Reading a designed binder against PTS sugar transporter subunit IIB, swap by swap

The target is PTS sugar transporter subunit IIB from Lapidilactobacillus, possibly a single domain of it. Proteins of this family help pass a phosphoryl group to sugars as they enter bacterial cells.

Target sequence: MLAFICCAGGATSSLFCSHIAQAADPEEIHFDDLKTLLDHYDDLSRRYPILIGYGSEQLVDWRRVNTMFRPYVDHVFVCPQVRYRTPVLRQTLAPVGIPVDDLDMRMFGTMNGELALRTIIHDLHPRSAAAKQTMTPHGLEQ

The binder is a 66-residue miniprotein.

Starting design: MEEAIEFVKEEYKKIKSEKYKLRFVMFANDMLNLYDNKERKGDPTVPTKEQFKDIISDKVEVYKDL

Computed backbone of the complex, before any changes:
């Protein structure tokens, strides 16, 4: 399963993500930036039950929905700094069945990486193989 | 931008802990980098003034008693 944590890309977001990575069991959870994860997805997804990728909320747009998100991402978690973007991210990802949820401000602000990790794992659910298929013009019969 | 910076400075004063003052500055700098003083038309990645203030105030509410 792959969770995407979208952040502002600043110092606070980097610190928060480092606390999550420190709480993660390195044998069960692989944590990296989203693009690096996807570059090695086939190997990483066989080796780790859970993948956690981070990156800019701006990665979630119509150009990337079918190439970067639909085949790989099971859930999006939004850092508090960019929570004003959540309605748009939800609308963009709704057609491909990817849920989008806000991370708690107190958890983010106190750098509670263990609670953040447990929240992500609790909410993270695998999407069906059908949901991961692209919606290209020549491809999909419902 | 000048109004946004002044708002951040006023909210900063509410925080007591030096640890959480530093974290607030980091958080607020991220928010100021997202915010444009002249709000660019048609850029959905830029928060409105109200969205900016709401997020900053919520962060201070978390920190002010810590």
């Amino acid at each position: 399963m792959l969770a995407f944590i979208c952040c502002a890309g600043g110092a606070t977001s980097s610190l928060f993500c480092s606390h999550i990575a420190q709480a993660a069991d390195p044998e069960e959870i692989h944590f990296d930036d989203l693009k690096t994860l996807l570059d090695h997805y086939d190997d990483l997804s066989r080796r780790y039950p859970i993948l956690i990728g981070y990156g800019s909320e701006q990665l979630v747009d119509w150009r990337r929905v079918n190439t970067m998100f639909r085949p790989y991402v099971d859930h999006v978690f939004v850092c508090p700094q960019v929570r004003y973007r959540t309605p748009v991210l939800r609308q963009t990802l709704a057609p491909v069945g990817i849920p989008v949820d806000d991370l708690d401000m107190r958890m983010f602000g106190t750098m509670n990486g263990e609670l953040a990790l447990r929240t992500i794992i609790h909410d993270l659910h695998p999407r069906s193989a059908a949901a991961k298929q692209t919606m290209t013009p020549h491809g999909l019969e419902q | 931008m000048e109004e946004a910076i002044e708002f951040v400075k006023e909210e900063y004063k509410k925080i007591k802990s030096e640890k959480y003052k530093l974290r607030f500055v980091m958080f607020a700098n991220d928010m100021l980098n997202l915010y444009d003083n002249k709000e660019r038309k048609g850029d959905p990645t830029v928060p409105t003034k109200e969205q900016f203030k709401d997020i900053i105030s919520d962060k201070v509410e978390v920190y002010k008693d810590l």

Every structure and every binding outcome here is computed, not measured. Each variant is compared with the parent, the best design so far. A variant predicted to bind better becomes the new parent; otherwise the parent stays.

The starting design lays two helices and the loop between them on the target. On helix 2, the binder's Arg23 side chain hydrogen-bonds to the backbone of the target's Gly109 and Thr110, Met26 sits on Ala11, and Phe27 rests among Thr12, Gln81, Met105 and Phe108. Asp30 touches Gly10 and hydrogen-bonds to Gln81. In the loop, Thr45 and Pro47 meet Gln58 and Tyr84. On helix 3, Asp54 and Asp58 form salt bridges with Arg83, Ile55 covers Gln81, Arg83 and Tyr84, Val62 lies on Met105 and Arg106, and Tyr63 reaches Gly109.

Would D30N help or hurt the interaction with the target?

Hurt, and badly, by prediction. In the parent, Asp30 touches Gly10 and hydrogen-bonds to Gln81; with Asn30 the model no longer finds a placement it trusts. Asparagine is almost the same size but carries no charge, so the negative charge probably matters here.

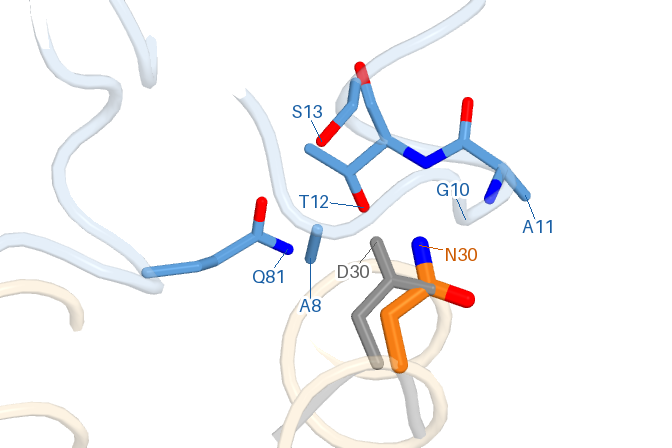
D30N, with the variant laid onto the earlier design's pose: old side chain gray, new one orange, and the target's Ala8, Gly10, Ala11, Thr12, Ser13 and Gln81 blue. Only one of the repeated predictions is pictured each time, with dashes for its possible hydrogen bonds; the text counts only contacts that most of the models share.

Tell me whether R23A, M26L and D30F together affect how the binder binds the target.

They seem to: predicted binding weakens greatly. Arg23 had held the backbone of Gly109 and Thr110, Met26 had covered Ala11, and Asp30 had bonded to Gln81. No reliable pose remains to show what replaces them. Two charged side chains become uncharged, a likely part of the loss, but the three swaps can't be separated.

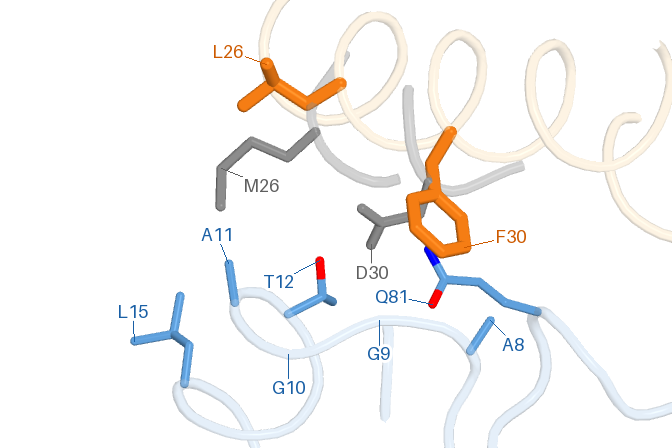
D30F and M26L, with the target's Ala8, Gly9, Gly10, Ala11, Thr12, Leu15 and Gln81.

Answer with up, down, or flat: how does the R23F, F27L, D30L variant affect binding?

Down, a long way, in the model. The parent's Phe27 sits among Thr12, Gln81, Met105 and Phe108, flanked by the polar contacts of Arg23 and Asp30. All three positions become greasy, and the predicted docking falls apart. Losing both charges may be to blame, though the shorter side chain at 27 could contribute.

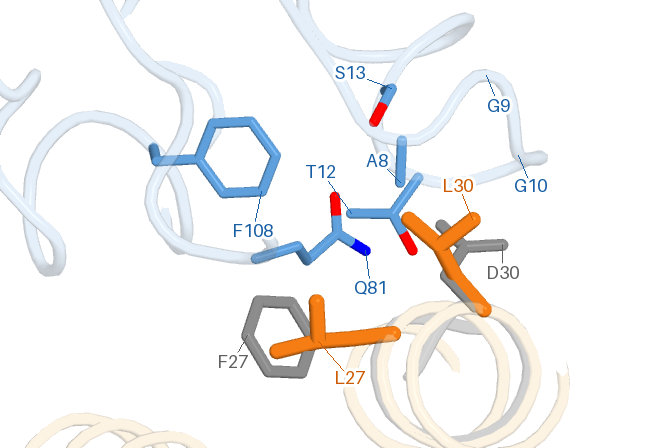
D30L and F27L, with the variant laid onto the earlier design's pose, beside the target's Ala8, Gly9, Gly10, Thr12, Ser13, Gln81 and Phe108.

Would K38R help or hurt the interaction with the target?

Help, plainly, according to the prediction. Position 38 is at the end of helix 2, and neither the old lysine nor the new arginine shows a steady contact with the target. The swap keeps the positive charge, and the contacts don't explain the gain. K38R is carried forward, so the parent now has Arg38.

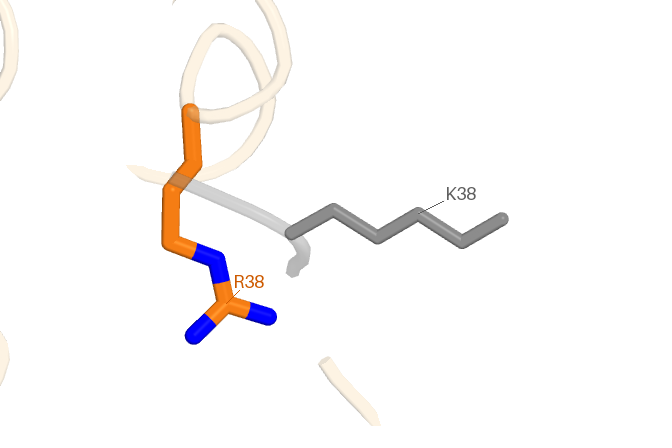
K38R, with the old binder laid onto the new pose; no target residue is close enough to be drawn.

Tell me whether I55V affects how the binder binds the target.

It seems to: predicted binding weakens. Ile55, on helix 3, covers Gln81, Arg83 and Tyr84, while Val55 keeps only Arg83. Valine is one carbon shorter, which probably leaves it too small to cover the same patch.

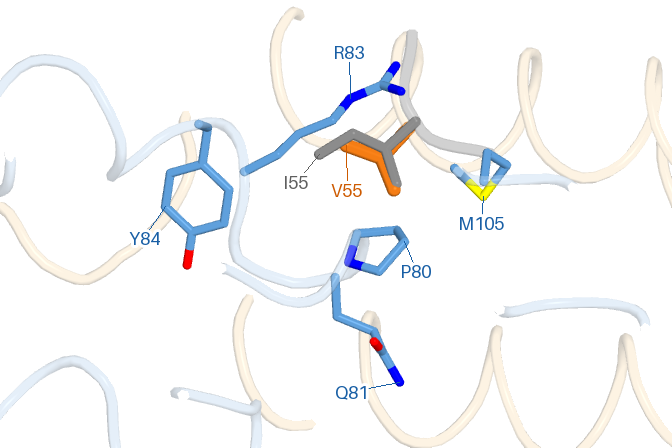
I55V, with the target's Pro80, Gln81, Arg83, Tyr84 and Met105.

Answer with up, down, or flat: how does the F27I, Q51K, D65K variant affect binding?

Down, steeply, by the model's estimate. In the current parent, Phe27 touches Pro80, Gln81, Met105 and Phe108, and Gln51 rests on Tyr84; Asp65 has no steady contact. The variant has no dependable pose. Isoleucine lacks the flat aromatic ring, which may matter, but two new lysines arrive with it and the blame can't be assigned.

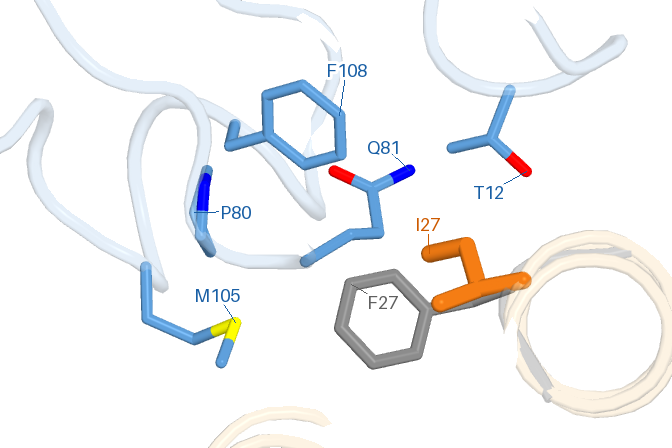
F27I, with the variant laid onto the earlier design's pose, beside the target's Thr12, Pro80, Gln81, Met105 and Phe108.

Would V62M help or hurt the interaction with the target?

Hurt, severely, by prediction. Val62, near the end of helix 3, lies against Met105 and Arg106. Met62 keeps Arg106, gives up Met105 and picks up Gly109, while the binder's Leu34 gains Ala8. Touching as many residues isn't enough; the longer side chain probably fits this spot poorly.

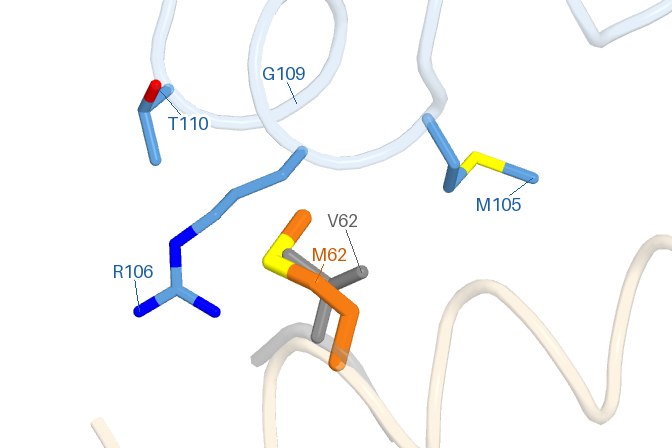
V62M, with the target's Met105, Arg106, Gly109 and Thr110.

Tell me whether R23E, D30E and D58G together affect how the binder binds the target.

They seem to: binding is predicted to weaken drastically. Arg23 holds the backbone of Gly109 and Thr110, Asp30 bonds to Gln81, and Asp58 pairs with Arg83. The trio gives no trustworthy pose. Glycine has no side chain with which to pair with Arg83, a plausible cost, but the charge reversal at 23 and the longer acid at 30 come along too.

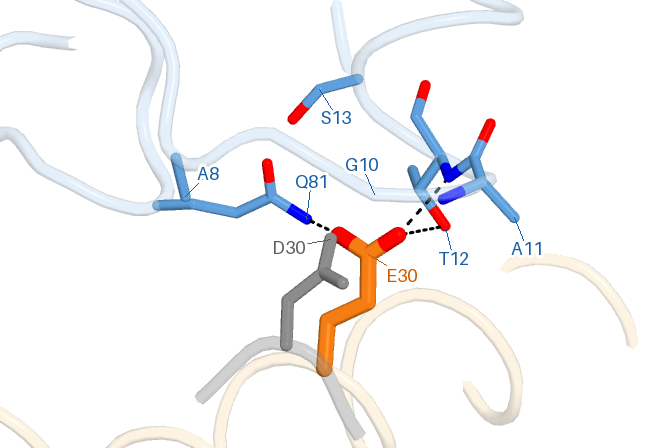
D30E, with the target's Ala8, Gly10, Ala11, Thr12, Ser13 and Gln81.

Answer with up, down, or flat: how does the V62D variant affect binding?

Down, and far down, in the computed ranking. On paper Asp62 looks well placed: it still touches Met105 and Arg106, and it adds a salt bridge to Arg106. Even so, the variant falls well behind. A charge pressed against greasy Met105 is probably costly, and the new salt bridge doesn't appear to repay it.

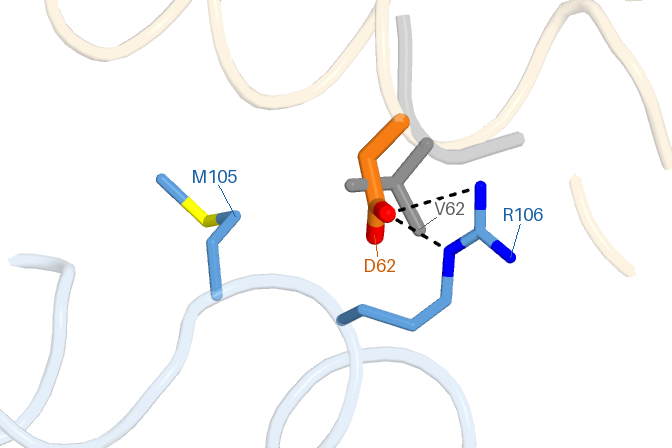
V62D, with the target's Met105 and Arg106.

Would Q51F, D54E and D58G together help or hurt the interaction with the target?

Hurt, heavily, the model suggests. The parent's Gln51 rests on Tyr84, while Asp54 and Asp58 both pair with Arg83. Afterward the binder has no settled position. Glu54 keeps its negative charge but Gly58 can't, so weaker pairing with Arg83 is a reasonable suspicion, not a proven cause.

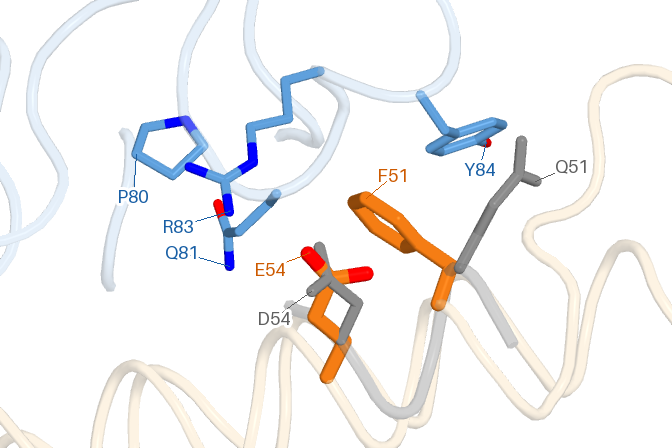
Q51F and D54E, with the target's Pro80, Gln81, Arg83 and Tyr84.

Tell me whether V62A affects how the binder binds the target.

It seems to: binding is expected to weaken, though less than with methionine or aspartate at this position. Ala62 still touches Met105 and Arg106, and the binder's Asp65 even gains a salt bridge to Arg106. The likeliest fault is size: alanine fills less space than valine.

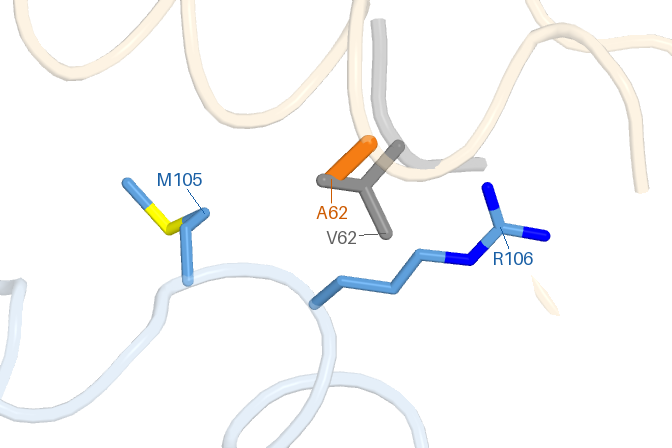
V62A, with the target's Met105 and Arg106.

Answer with up, down, or flat: how does the L34A variant affect binding?

Flat, as far as the prediction can tell, so the parent stays. Leu34 touches Gln81, and Ala34 has no steady contact. Elsewhere, Asp30 trades its bond to Gln81 for bonds to Ala11 and Thr12, while Thr45 loses Gln58 and Ile55 loses Tyr84. The gains and losses may roughly cancel.

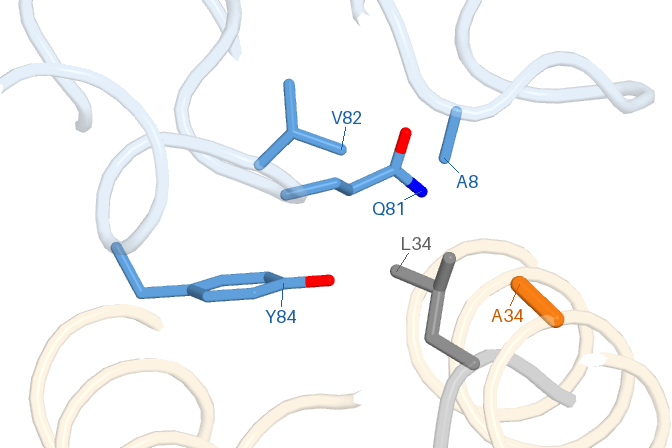
L34A, with the target's Ala8, Gln81, Val82 and Tyr84.

Would F27Y, T45L and P47K together help or hurt the interaction with the target?

Hurt, by a wide margin, in the prediction. Phe27 is surrounded by Pro80, Gln81, Met105 and Phe108; Thr45 touches Gln58, and Pro47 touches Tyr84. The model loses confidence in the whole arrangement. Tyrosine keeps the ring but adds a polar hydroxyl, which may sit badly among greasy neighbors, yet the loop swaps could be equally responsible.

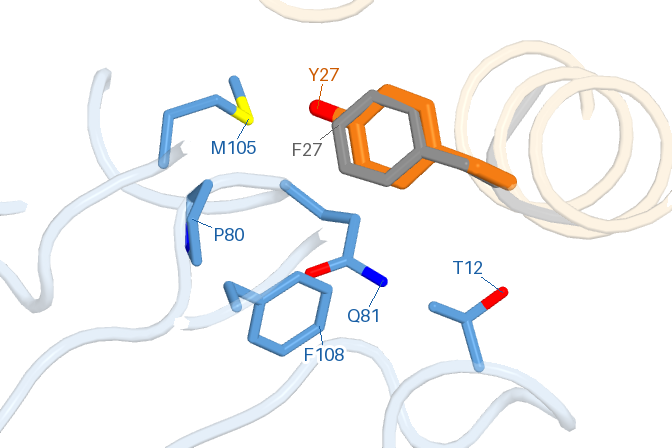
F27Y, with the variant laid onto the earlier design's pose, beside the target's Thr12, Pro80, Gln81, Met105 and Phe108.

Tell me whether F27L, M31F and V46M together affect how the binder binds the target.

They seem to: predicted binding weakens, though the pose survives. Leu27 touches Thr12 and Phe108 but loses Pro80 and Met105. Phe31 stays on Gln81 as Met31 did, and position 46 is only marginally in contact either way. Met26 also lets go of Ala11. Leucine's smaller bulk at 27 is a likely contributor, but not an isolated one.

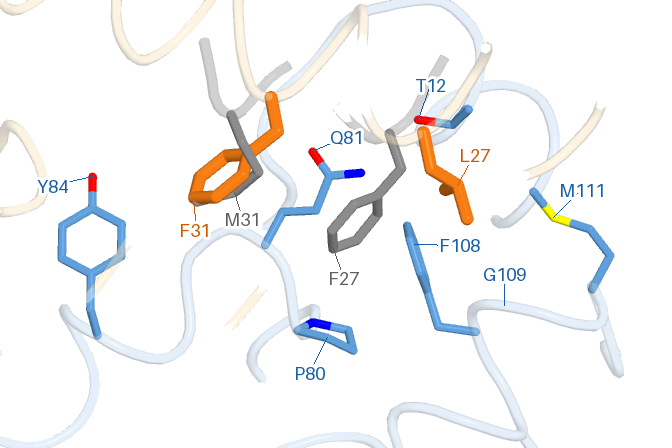
F27L and M31F, with the target's Thr12, Pro80, Gln81, Tyr84, Phe108, Gly109 and Met111.

Answer with up, down, or flat: how does the R23D, D30N, D54N variant affect binding?

Down, by a large step, computationally. Arg23's hold on Gly109 and Thr110, Asp30's bond to Gln81 and Asp54's salt bridge with Arg83 are all put at risk, and no convincing pose emerges. D30N alone was already very damaging in the starting design, so it may account for much of this; the other two swaps remain untested alone.

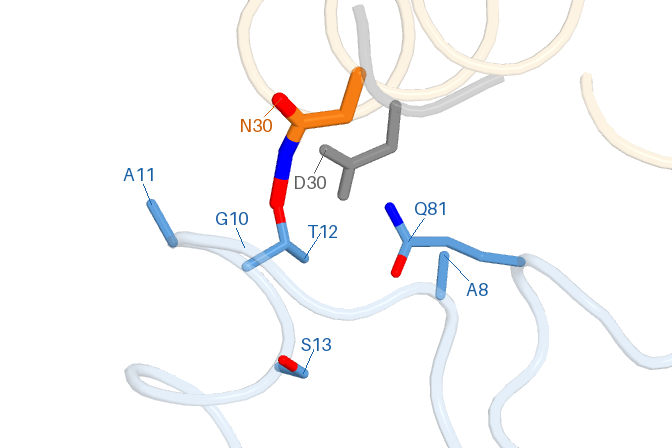
D30N, with the target's Ala8, Gly10, Ala11, Thr12, Ser13 and Gln81.

Would F27I, I55L and Y63M together help or hurt the interaction with the target?

Hurt, profoundly, if the model is right. Phe27 and Ile55 both cover Gln81, and Tyr63 hydrogen-bonds to the backbone of Gly109. With all three changed, the pose can't be trusted. Loss of the aromatic ring at 27 is again a candidate, but nothing here singles it out.

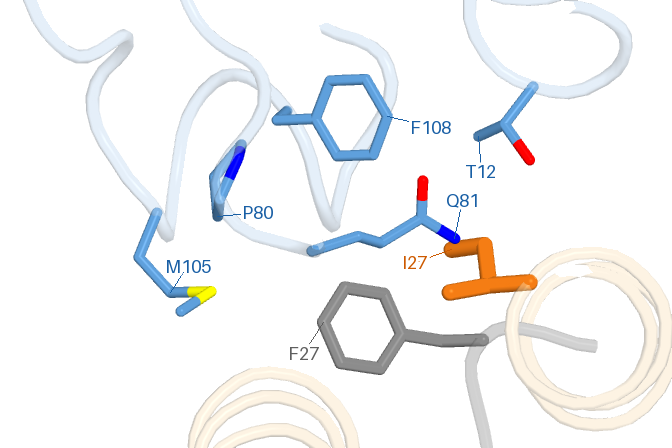
F27I, with the target's Thr12, Pro80, Gln81, Met105 and Phe108.

Tell me whether Q51H, K59M and Y63L together affect how the binder binds the target.

They seem to: predicted binding improves greatly. His51 stays on Tyr84, as Gln51 did. Met59 keeps Met105 and adds Gly109. Leu63 still touches Gly109 but gives up tyrosine's hydrogen bond, and Arg23 loses its bond to Gly109 too. Asp30 now bonds to the backbone of Ala11 and Thr12 instead of to Gln81. A greasier helix 3 probably suits Met105, though the trio can't be divided. All three swaps are carried forward into the new parent.

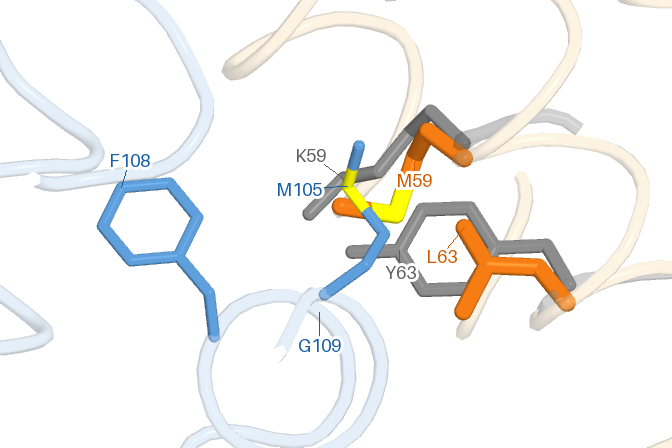
K59M and Y63L, with the target's Met105, Phe108 and Gly109.

Answer with up, down, or flat: how does the F27H, D30S, D43N variant affect binding?

Down, very markedly, by prediction. His27 bonds to the backbone of Phe108 and Gly109 but loses Met105. Ser30 keeps a bond to Thr12 but not those to the backbone of Ala11 and Thr12, and Asn43 loses Asp43's bond to Gln58. New polar contacts don't make up the difference, perhaps because two negative charges are gone, though the cause can't be pinned to one swap.

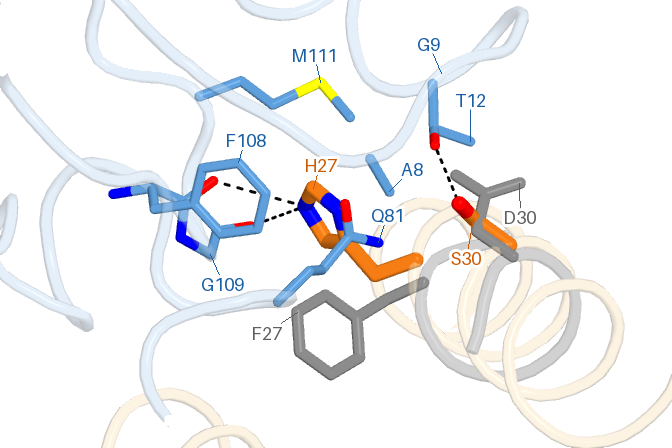
F27H and D30S, with the target's Ala8, Gly9, Thr12, Gln81, Phe108, Gly109 and Met111.

The best design overall is therefore the last parent, which carries K38R, Q51H, K59M and Y63L and is predicted to bind far better than the start.

Final design: MEEAIEFVKEEYKKIKSEKYKLRFVMFANDMLNLYDNRERKGDPTVPTKEHFKDIISDMVEVLKDL

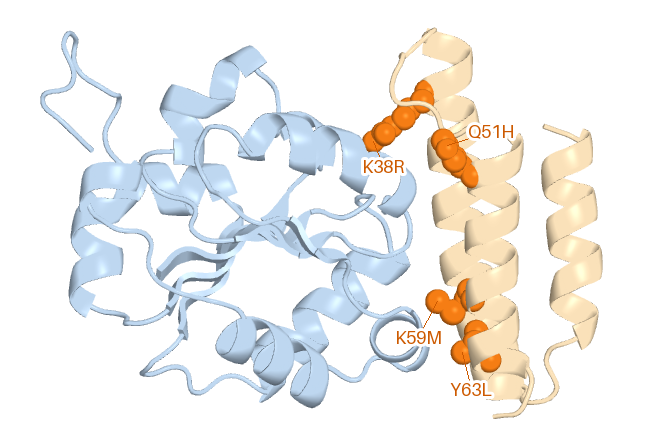
The whole final complex, target pale blue and binder pale orange, with the side chains that differ from the start shown as orange spheres.

What does this target want from a binder? The predictions favor an acid of aspartate's size at 30, near Gly10, Ala11 and Thr12: asparagine alone is very costly, and every other replacement appears in a losing group. They favor phenylalanine at 27, against Gln81, Met105 and Phe108; leucine, isoleucine, tyrosine and histidine all lose there, though never tested alone. At 62, beside Met105 and Arg106, valine beats alanine, methionine and aspartate, each tested singly, so a compact, greasy side chain looks best. At 55, isoleucine beats the shorter valine.

Aspartates at 54 and 58 face Arg83, and keeping them looks prudent, although they were changed only within groups. The same caution applies to Arg23. Greasy side chains at 59 and 63, near Met105 and Gly109, belong to the successful trio, as does His51 on Tyr84, but their separate shares are unknown. Arginine is preferred to lysine at 38; in the final model it pairs with Glu57, which may help. Position 34 tolerates alanine.

What to avoid, on these predictions, is removing the charge at 30, putting charge or extra length at 62, and counting contacts as proof: Asp62 gains a salt bridge and still loses.